The target is a response regulator transcription factor from Micrococcales, possibly a single domain of it.

Target sequence: MARSRFRWAQALLGAGDRNAAEIEAAQALEEAEAMGAAPLAEAVRALGRRGRLDLPGVRRSTTAVLTEREEEVLLLVAQGLTNRQIGERLFISGKTVSVHVSNVLAKLGASGRAEAVSLAHQRGLLEV

Starting antibody Fv, with heavy (HC) and light (LC) chains each numbered sequentially: VH: QVQLVQSGAEVKKTGSSVKVSCKASGYNINSRAMHWVRQAPGQALEWMGHFRAFLDVAKYNDKFKGRVTLTVDRSMSTAYMELSSLRSEDTAMYYCKTKIFHDDYWGQGTMVTVSS VL: DIVMTQSPDSLAVSLGERATINCKSSQSLYDSIDKVNDLTWYQQKPGQPPKLLIYWASRRASGVPDRFSGSGSGTDFTLTISSLQAEDVAVYYCQNSLTEPYTFGQGTKVEIK

The two are predicted to dock like this:
């Protein structure tokens, strides 16, 4: 049931029916959490983030989105600046920049700077 | 040169909606949050919300829950603030603003007057 | 929501004298990652958008005269104008810049005595 609802929510979102996709994704998430299906629950949450859906329990959780500072740091990383150069630009230490980079990587699910830059390109952060 | 240019003054009736535009130039609108701030005549500044175009995420002040919609048209480099179900107390100057590093940039403001 | 409370609501100061404006937040504005206090001060003159004066509680924005200084940490902050000039007549606002909603204080009107 939960897996089938997830697939249907994906199809509805692809068809532009955001309201219907939100309803089905919310039910899929509730069912996945109730049965302890953690991988499926995370897949549904990811769909919600990608589709801008308001899902139960997700609204009350801190959203796994970049902060404004983290977006700023990611932009500078993608421009090829070192942590020291970023720190000089932002008036913070290179060590503090390293903390922001680590948080960016965690939030994006990226294994390193190169993957984070690739994700930023896919999402249009670096478009001119 | 970074510049934010807002649409002109509006006169609206109670119960209607208003949509204020803020055209950004001199930077990539996707790279920074666009904030909206209003100020009723003689009153304090009031943060309404912001839109972060990179993630397509809006955050709103709960005071305006359900009445404010923030969007960005990336192709036009333009942010929009729509306020629905207008009331007389929504009469205010509405500003867009952004921050680039440690510099603030504000639009010139859009006066919205709501009358019955 | 973090409540920002300014005092006084209005202040009359003679030219060349010190003006002091206080701002108190209902929660700490300390950012443990950047190790700064995310408290911002704005100046607003009639008919104009607000102008950034101070960020991180104590850093002057570009082009802001040395007579403006900010201090404080945690929940208690102060904007000081060391020698008031005629062009400093304005309303001054503090703002929580730590977390949404980014609330403002009620403002302090500074006038020449």
């Amino acid at each position: 049931m939960a897996r089938s609802r997830f697939r249907w929510a994906q199809a509805l979102l692809g068809a532009g029916d955001r309201n219907a996709a939100e309803i089905e994704a919310a039910q899929a998430l509730e069912e996945a959490e109730a049965m302890g299906a953690a991988p499926l629950a995370e897949a549904v949450r990811a769909l919600g983030r990608r589709g801008r859906l308001d899902l139960p329990g997700v609204r009350r959780s801190t959203t796994a989105v970049l902060t404004e500072r983290e977006e700023e740091v990611l932009l500078l990383v993608a421009q090829g600046l070192t942590n020291r150069q970023i720190g000089e630009r932002l008036f913070i230490s290179g060590k503090t920049v390293s903390v922001h980079v680590s948080n960016v990587l965690a939030k994006l699910g990226a294994s390193g700077r190169a993957e984070a830059v690739s994700l930023a390109h896919q999402r249009g952060l670096l478009e001119v | 040169q970074v510049q934010l240019v807002q649409s002109g003054a509006e006169v609206k009736k109670t119960g209607s909606s208003v949509k204020v535009s803020c055209k950004a130039s001199g930077y990539n609108i996707n790279s920074r949050a666009m904030h909206w701030v209003r100020q009723a005549p003689g009153q304090a500044l009031e943060w309404m919300g912001h839109f972060r175009a990179f993630l397509d995420v809006a955050k709103y002040n709960d005071k305006f829950k359900g009445r404010v919609t923030l969007t960005v048209d990336r192709s036009m480099s333009t942010a929009y603030m729509e306020l629905s179900s207008l009331r007389s107390e929504d009469t205010a100057m509405y500003y867009c603003k952004t921050k680039i590093f440690h510099d603030d940039y504000w639009g010139q403001g859009t006066m919205v007057t709501v009358s019955s | 929501d973090i409540v920002m409370t300014q005092s006084p609501d209005s202040l009359a100061v003679s030219l060349g004298e010190r003006a002091t404006i206080n701002c108190k937040s209902s929660q700490s504005l300390y950012d443990s990652i950047d190790k700064v206090n995310d408290l911002t001060w704005y100046q607003q003159k009639p008919g104009q958008p607000p102008k950034l004066l101070i960020y991180w509680a104590s850093r002057r924005a570009s082009g802001v005269p040395d007579r403006f200084s900010g201090s404080g940490s945690g929940t208690d902050f102060t904007l000081t104008i060391s020698s008031l000039q005629a062009e400093d007549v304005a309303v001054y606002y503090c703002q929580n810049s730590l977390t949404e909603p980014y609330t403002f204080g009620q403002g302090t009107k500074v006038e020449i005595k």

Every structure and effect described here comes from computation, and none has been confirmed by experiment.

The first step combines HC N28L, HC V57S and LC D34S. HC Asn28 hydrogen-bonds to the backbone of target Glu127, and HC Val57 has no lasting contact. LC Asp34 forms a salt bridge with target Arg69 and a hydrogen bond with target His100. Predicted binding deteriorates sharply, and the starting antibody remains the working design. The variant cannot be placed reliably on the target. Losing polar anchors is a plausible cause, though no single replacement can be blamed.

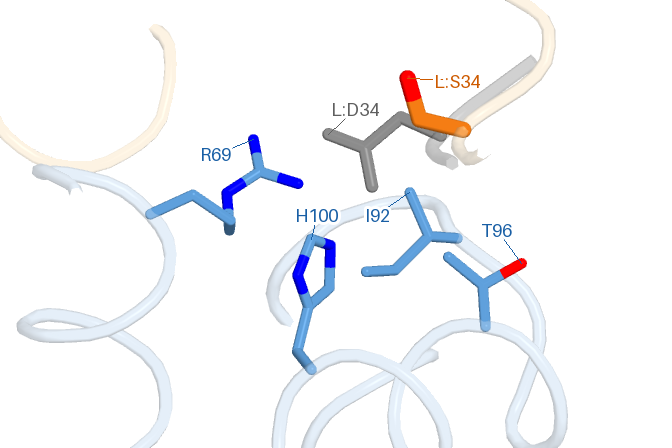
LC D34S, with the old side chain in gray, the new one in orange, and target Arg69, Ile92, Thr96 and His100 in blue. Dashes in these pictures mark polar contacts in a single prediction; the text goes by what most predictions agree on, which may be fewer bonds.

Next come HC N30D, HC H50L and LC R59Y. HC Asn30 grazes target Gly124, Leu125 and Glu127, HC His50 brushes target Glu68, and LC Arg59 rests on target Phe91. Adding these replacements should make binding far weaker, according to the prediction, and they are dropped. No dependable binding orientation emerges, so there are no new contacts to explain the loss.

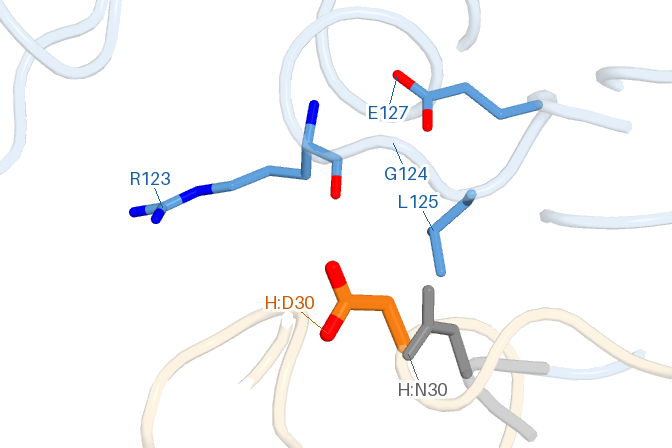
HC N30D beside target Arg123, Gly124, Leu125 and Glu127.

HC N30I alone replaces the same asparagine at the edge of the target's C-terminal loop. The replacement is predicted to leave affinity about the same and is not kept. The isoleucine packs against target Gly124 and Leu125, but this added contact apparently counts for little here.

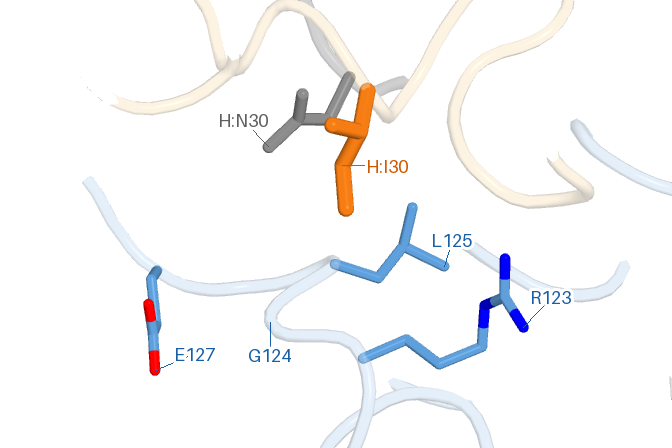
HC N30I with target Arg123, Gly124, Leu125 and Glu127.

The following step joins HC R32L, HC L55E and LC I33D. HC Arg32 pairs with target Glu72, HC Leu55 touches target Leu66, and LC Ile33 lies against target Val99 and His100. The set appears to have little effect on modelled binding, and the working design stands. HC Glu55 gains a salt bridge with target Arg60 and a hydrogen bond to the backbone of target Leu66, but approaches the like charge of target Glu71. HC Leu32 and LC Asp33 hardly reach the target, so gains and losses may cancel.

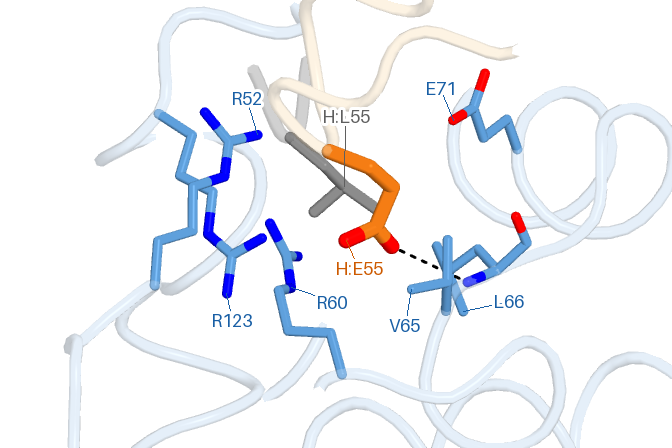
HC L55E among target Arg52, Arg60, Val65, Leu66, Glu71 and Arg123.

HC F54I replaces a ring seated among target Leu66, Glu71, Leu74, Arg123 and Leu125. Computed binding deteriorates versus the working design, so phenylalanine stays. Isoleucine no longer reaches target Leu74 or Arg123, which suggests that a short, branched side chain cannot fill this pocket as a broad ring does.

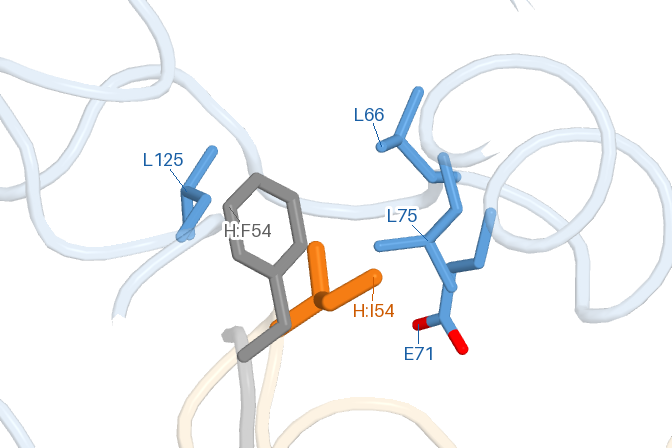
HC F54I with target Leu66, Glu71, Leu75 and Leu125.

HC R52F, L55Q and H102F are then made together. HC Arg52 bonds to the backbone of target Leu66, touches target Thr67 and pairs with target Glu71. HC Leu55 leans on target Leu66, while HC His102 contacts target Leu90 and Phe91 and bonds to the former's backbone. Adding the three is expected to make binding far tighter, and the variant becomes the working design.

In a shifted pose, HC Phe52 lies against target Leu66 and Glu71, HC Gln55 hydrogen-bonds to the backbones of target Ala64 and Leu66, and HC Phe102 covers target Leu90 and Phe91. A neutral amide probably suits the exposed backbone, and a nonpolar ring the hydrophobic patch, but their shares cannot be separated.

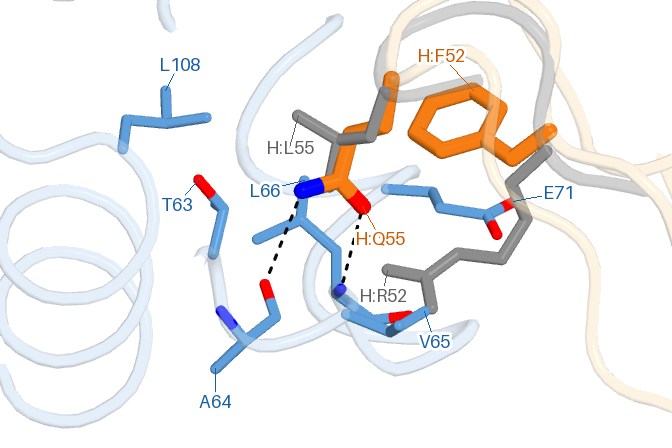
HC L55Q and R52F near target Thr63, Ala64, Val65, Leu66, Glu71 and Leu108.

HC N30I is now tried in this background, where the asparagine skims target Arg123, Gly124 and Leu125. The replacement boosts predicted affinity and is carried forward. Isoleucine settles on target Leu125, while HC Phe54 gains contact with target Leu108 and a backbone hydrogen bond to target Arg123. Because the same replacement was neutral earlier, its value probably depends on the shifted pose.

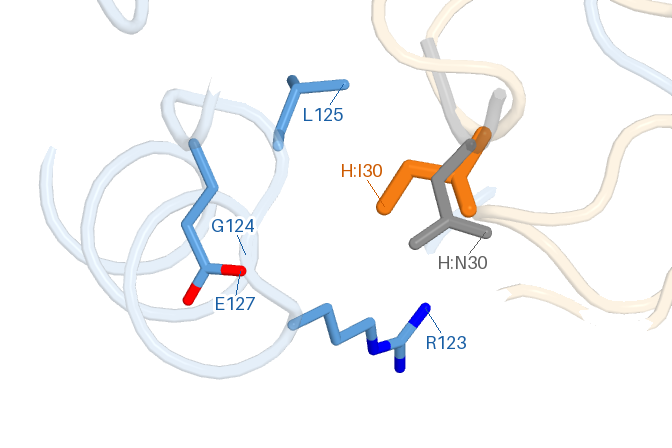
HC N30I alongside target Arg123, Gly124, Leu125 and Glu127.

Another step brings HC N28I, I100V and F102Y. HC Asn28 bonds to the backbones of target Gly124, Leu125 and Glu127, HC Ile100 grazes target Glu72, and HC Phe102 sits on target Leu90 and Phe91. The combination appears to impair modelled binding and is set aside. HC Ile28 rests on target Leu126 and Val128, HC Val100 makes no persistent contact, and HC Tyr102 keeps its packing while bonding to target Arg69 and the Leu90 backbone. These bonds may not repay the loss of the asparagine's bonds and of the salt bridge from HC Arg32 to target Glu72.

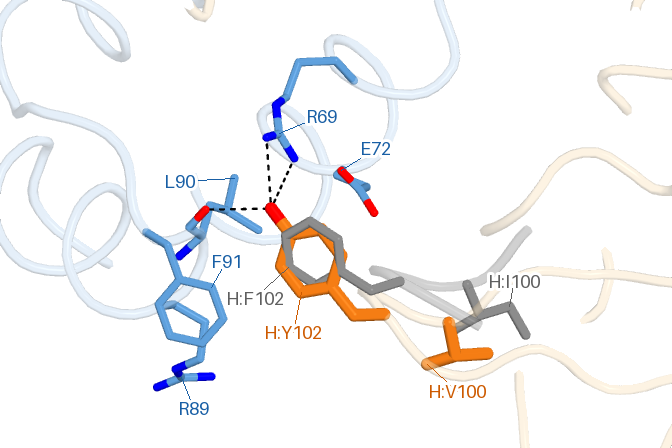
HC F102Y and I100V with target Arg69, Glu72, Arg89, Leu90 and Phe91.

HC F52R, V57A and F102H alter three packing residues. HC Phe52 touches target Leu66 and Glu71, HC Val57 touches target Thr63 and Val65, and HC Phe102 touches target Leu90 and Phe91. Predicted binding deteriorates, and the working design is unchanged. HC Arg52 and His102 recover their bonds to the target backbone, but the arginine forms no salt bridge and the histidine loses packing against target Leu90. HC Ala57 retains only target Val65. An unpaired charge and thinner hydrophobic contact could account for the decline.

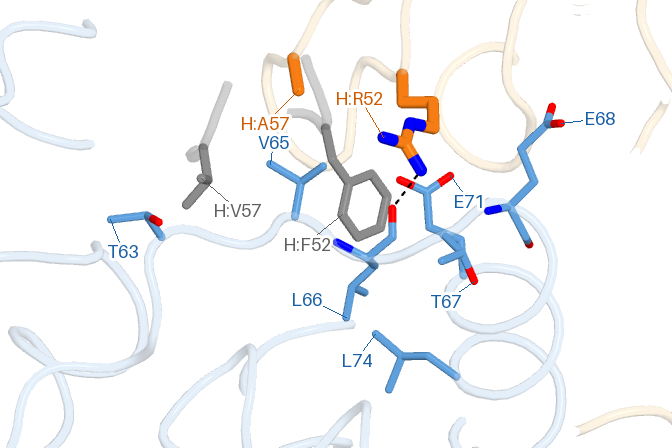
HC F52R and V57A near target Thr63, Val65, Leu66, Thr67 and Glu71.

HC F101Y adds a hydroxyl to a residue that contacts target Glu72, Leu76, Arg89 and Leu90. This replacement should leave computed binding essentially no different, and it is not adopted. Tyrosine preserves a backbone hydrogen bond to target Glu72 and packing against target Glu72 and Leu90. Those contacts may be enough, although the others lapse.

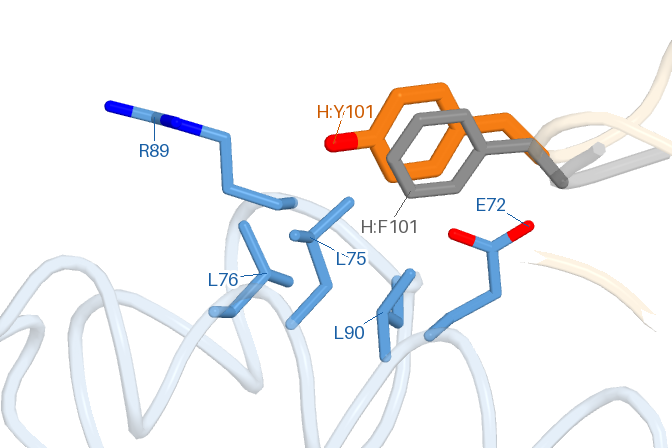
HC F101Y among target Glu72, Leu75, Leu76, Arg89 and Leu90.

The next replacements are HC I30L, D56Y and V57F. HC Ile30 rests on target Leu125 and HC Val57 on target Thr63 and Val65, while HC Asp56 now has no stable partner on the target. The set is predicted to spare affinity without raising it, so the working design stays. As the pose shifts, HC Leu30 meets target Gly124, HC Phe57 meets target Thr62 and Val65, and HC Tyr56 remains unengaged. The binder seems to trade peripheral contacts for comparable ones.

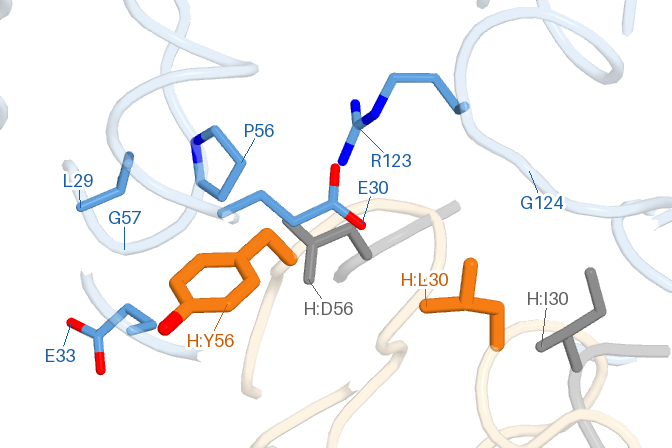
HC D56Y and I30L with target Leu29, Glu30, Glu33, Pro56, Gly57, Arg123 and Gly124.

HC I30A, F101Y and F102S follow. HC Ile30 contacts target Leu125, and the two HC phenylalanines together span target Glu72, Leu76, Arg89, Leu90 and Phe91. These replacements appear to impair predicted binding severely and are discarded. HC Ala30 scarcely reaches target Leu125, HC Ser102 loses its hold on the target, and the HC Arg32 salt bridge disappears. Since HC F101Y alone was tolerated, the likelier cause is the nonpolar surface removed at the other two positions.

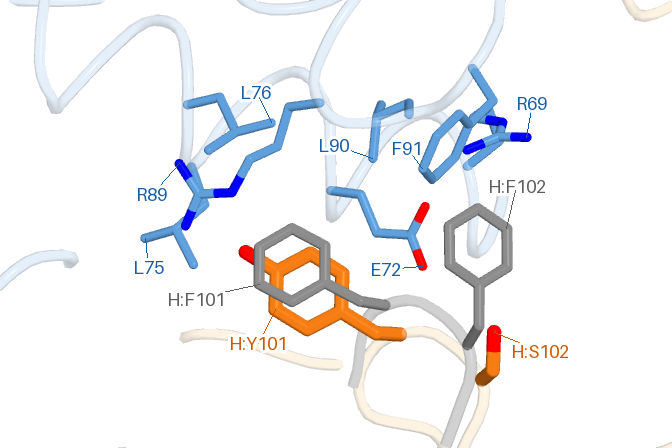
HC F101Y and F102S beside target Arg69, Glu72, Leu76, Arg89, Leu90 and Phe91.

A further step makes HC R32I, A33I and F102L. HC Arg32 pairs with target Glu72, the HC Ala33 backbone bonds to target Glu71, and HC Phe102 covers target Leu90 and Phe91. Modelled binding deteriorates greatly versus the working design, which is retained. The antibody docks differently, with HC Ile33 against target Gln79 and Leu81, HC Ile32 brushing target Gln79, and HC Leu102 at target Ala78 and Ala114. Added bulk at HC position 33, together with the lost charge and ring, may disfavor the earlier fit.

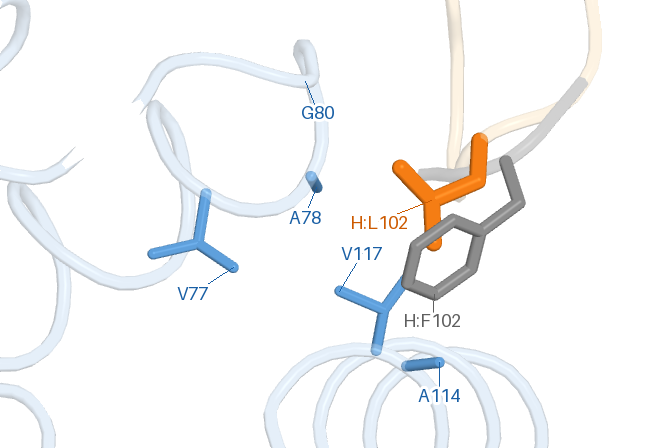
HC F102L with target Val77, Ala78, Gly80, Ala114 and Val117.

HC F52Q, V57A and D103A are tried together. HC Phe52 lies on target Leu66 and Glu71, HC Val57 lies on target Thr63 and Val65, and HC Asp103 has no regular target contact. Adding these replacements is predicted to make binding tighter, and all three are kept.

The pose shifts, and HC Gln52 hydrogen-bonds to target Glu71 and the backbone of target Leu66, while HC Phe54 gains packing against both. HC Ala57 touches target Val65, and HC Ala103 stays unengaged. Glutamine plausibly satisfies these polar groups without arginine's bulk or charge, although its contribution is not isolated.

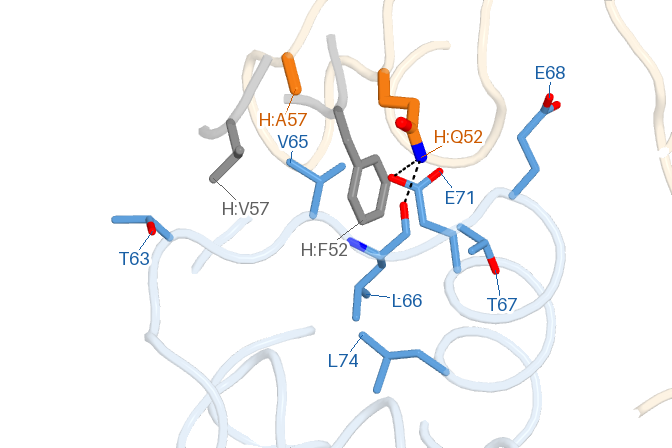
HC F52Q and V57A near target Thr63, Val65, Leu66, Glu68 and Glu71.

The best design overall carries HC N30I, R52Q, L55Q, V57A, H102F and D103A with an unchanged LC, and is predicted to bind far better than the starting antibody.

Its sequence: VH: QVQLVQSGAEVKKTGSSVKVSCKASGYNIISRAMHWVRQAPGQALEWMGHFQAFQDAAKYNDKFKGRVTLTVDRSMSTAYMELSSLRSEDTAMYYCKTKIFFADYWGQGTMVTVSS VL: DIVMTQSPDSLAVSLGERATINCKSSQSLYDSIDKVNDLTWYQQKPGQPPKLLIYWASRRASGVPDRFSGSGSGTDFTLTISSLQAEDVAVYYCQNSLTEPYTFGQGTKVEIK

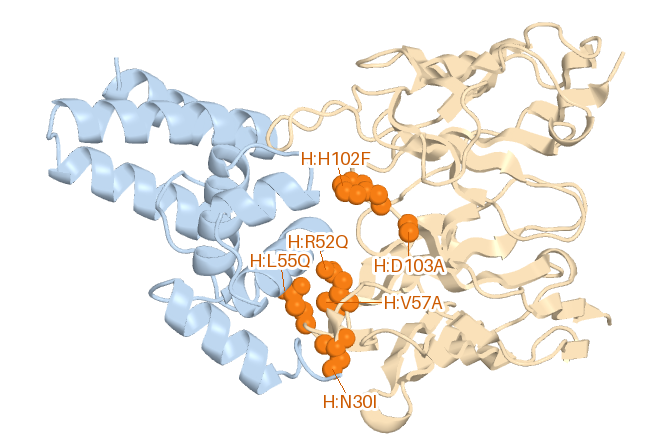
The whole final complex, with the target in pale blue, the binder in pale orange, and side chains that differ from the start as orange spheres.

Against this target, the predictions favor aromatic packing at two sites. HC Phe54 fills the pocket lined by target Leu66, Leu74, Ala120, Arg123 and Leu125, while HC Phe101 and Phe102 cover the patch around target Leu76, Leu90 and Phe91. Tyrosine is tolerated at HC position 101, but every departure from HC Phe102 came in a combination with weaker predicted binding. Neutral amides at HC positions 28, 52 and 55 suit the backbone of the target's loops, and isoleucine at HC position 30 helps in some settings. The best design also keeps complementary charges, with HC Arg32 facing target Glu72 and LC Asp34 facing target Arg69.

The clearest thing to avoid is exchanging the HC Phe54 ring for a smaller, branched side chain. With less certainty, because the replacements came in groups, the predictions also discourage arginine at HC position 52, bulk at HC position 33, a nonaromatic residue at HC position 102, and removal of the polar anchors HC Asn28 and LC Asp34.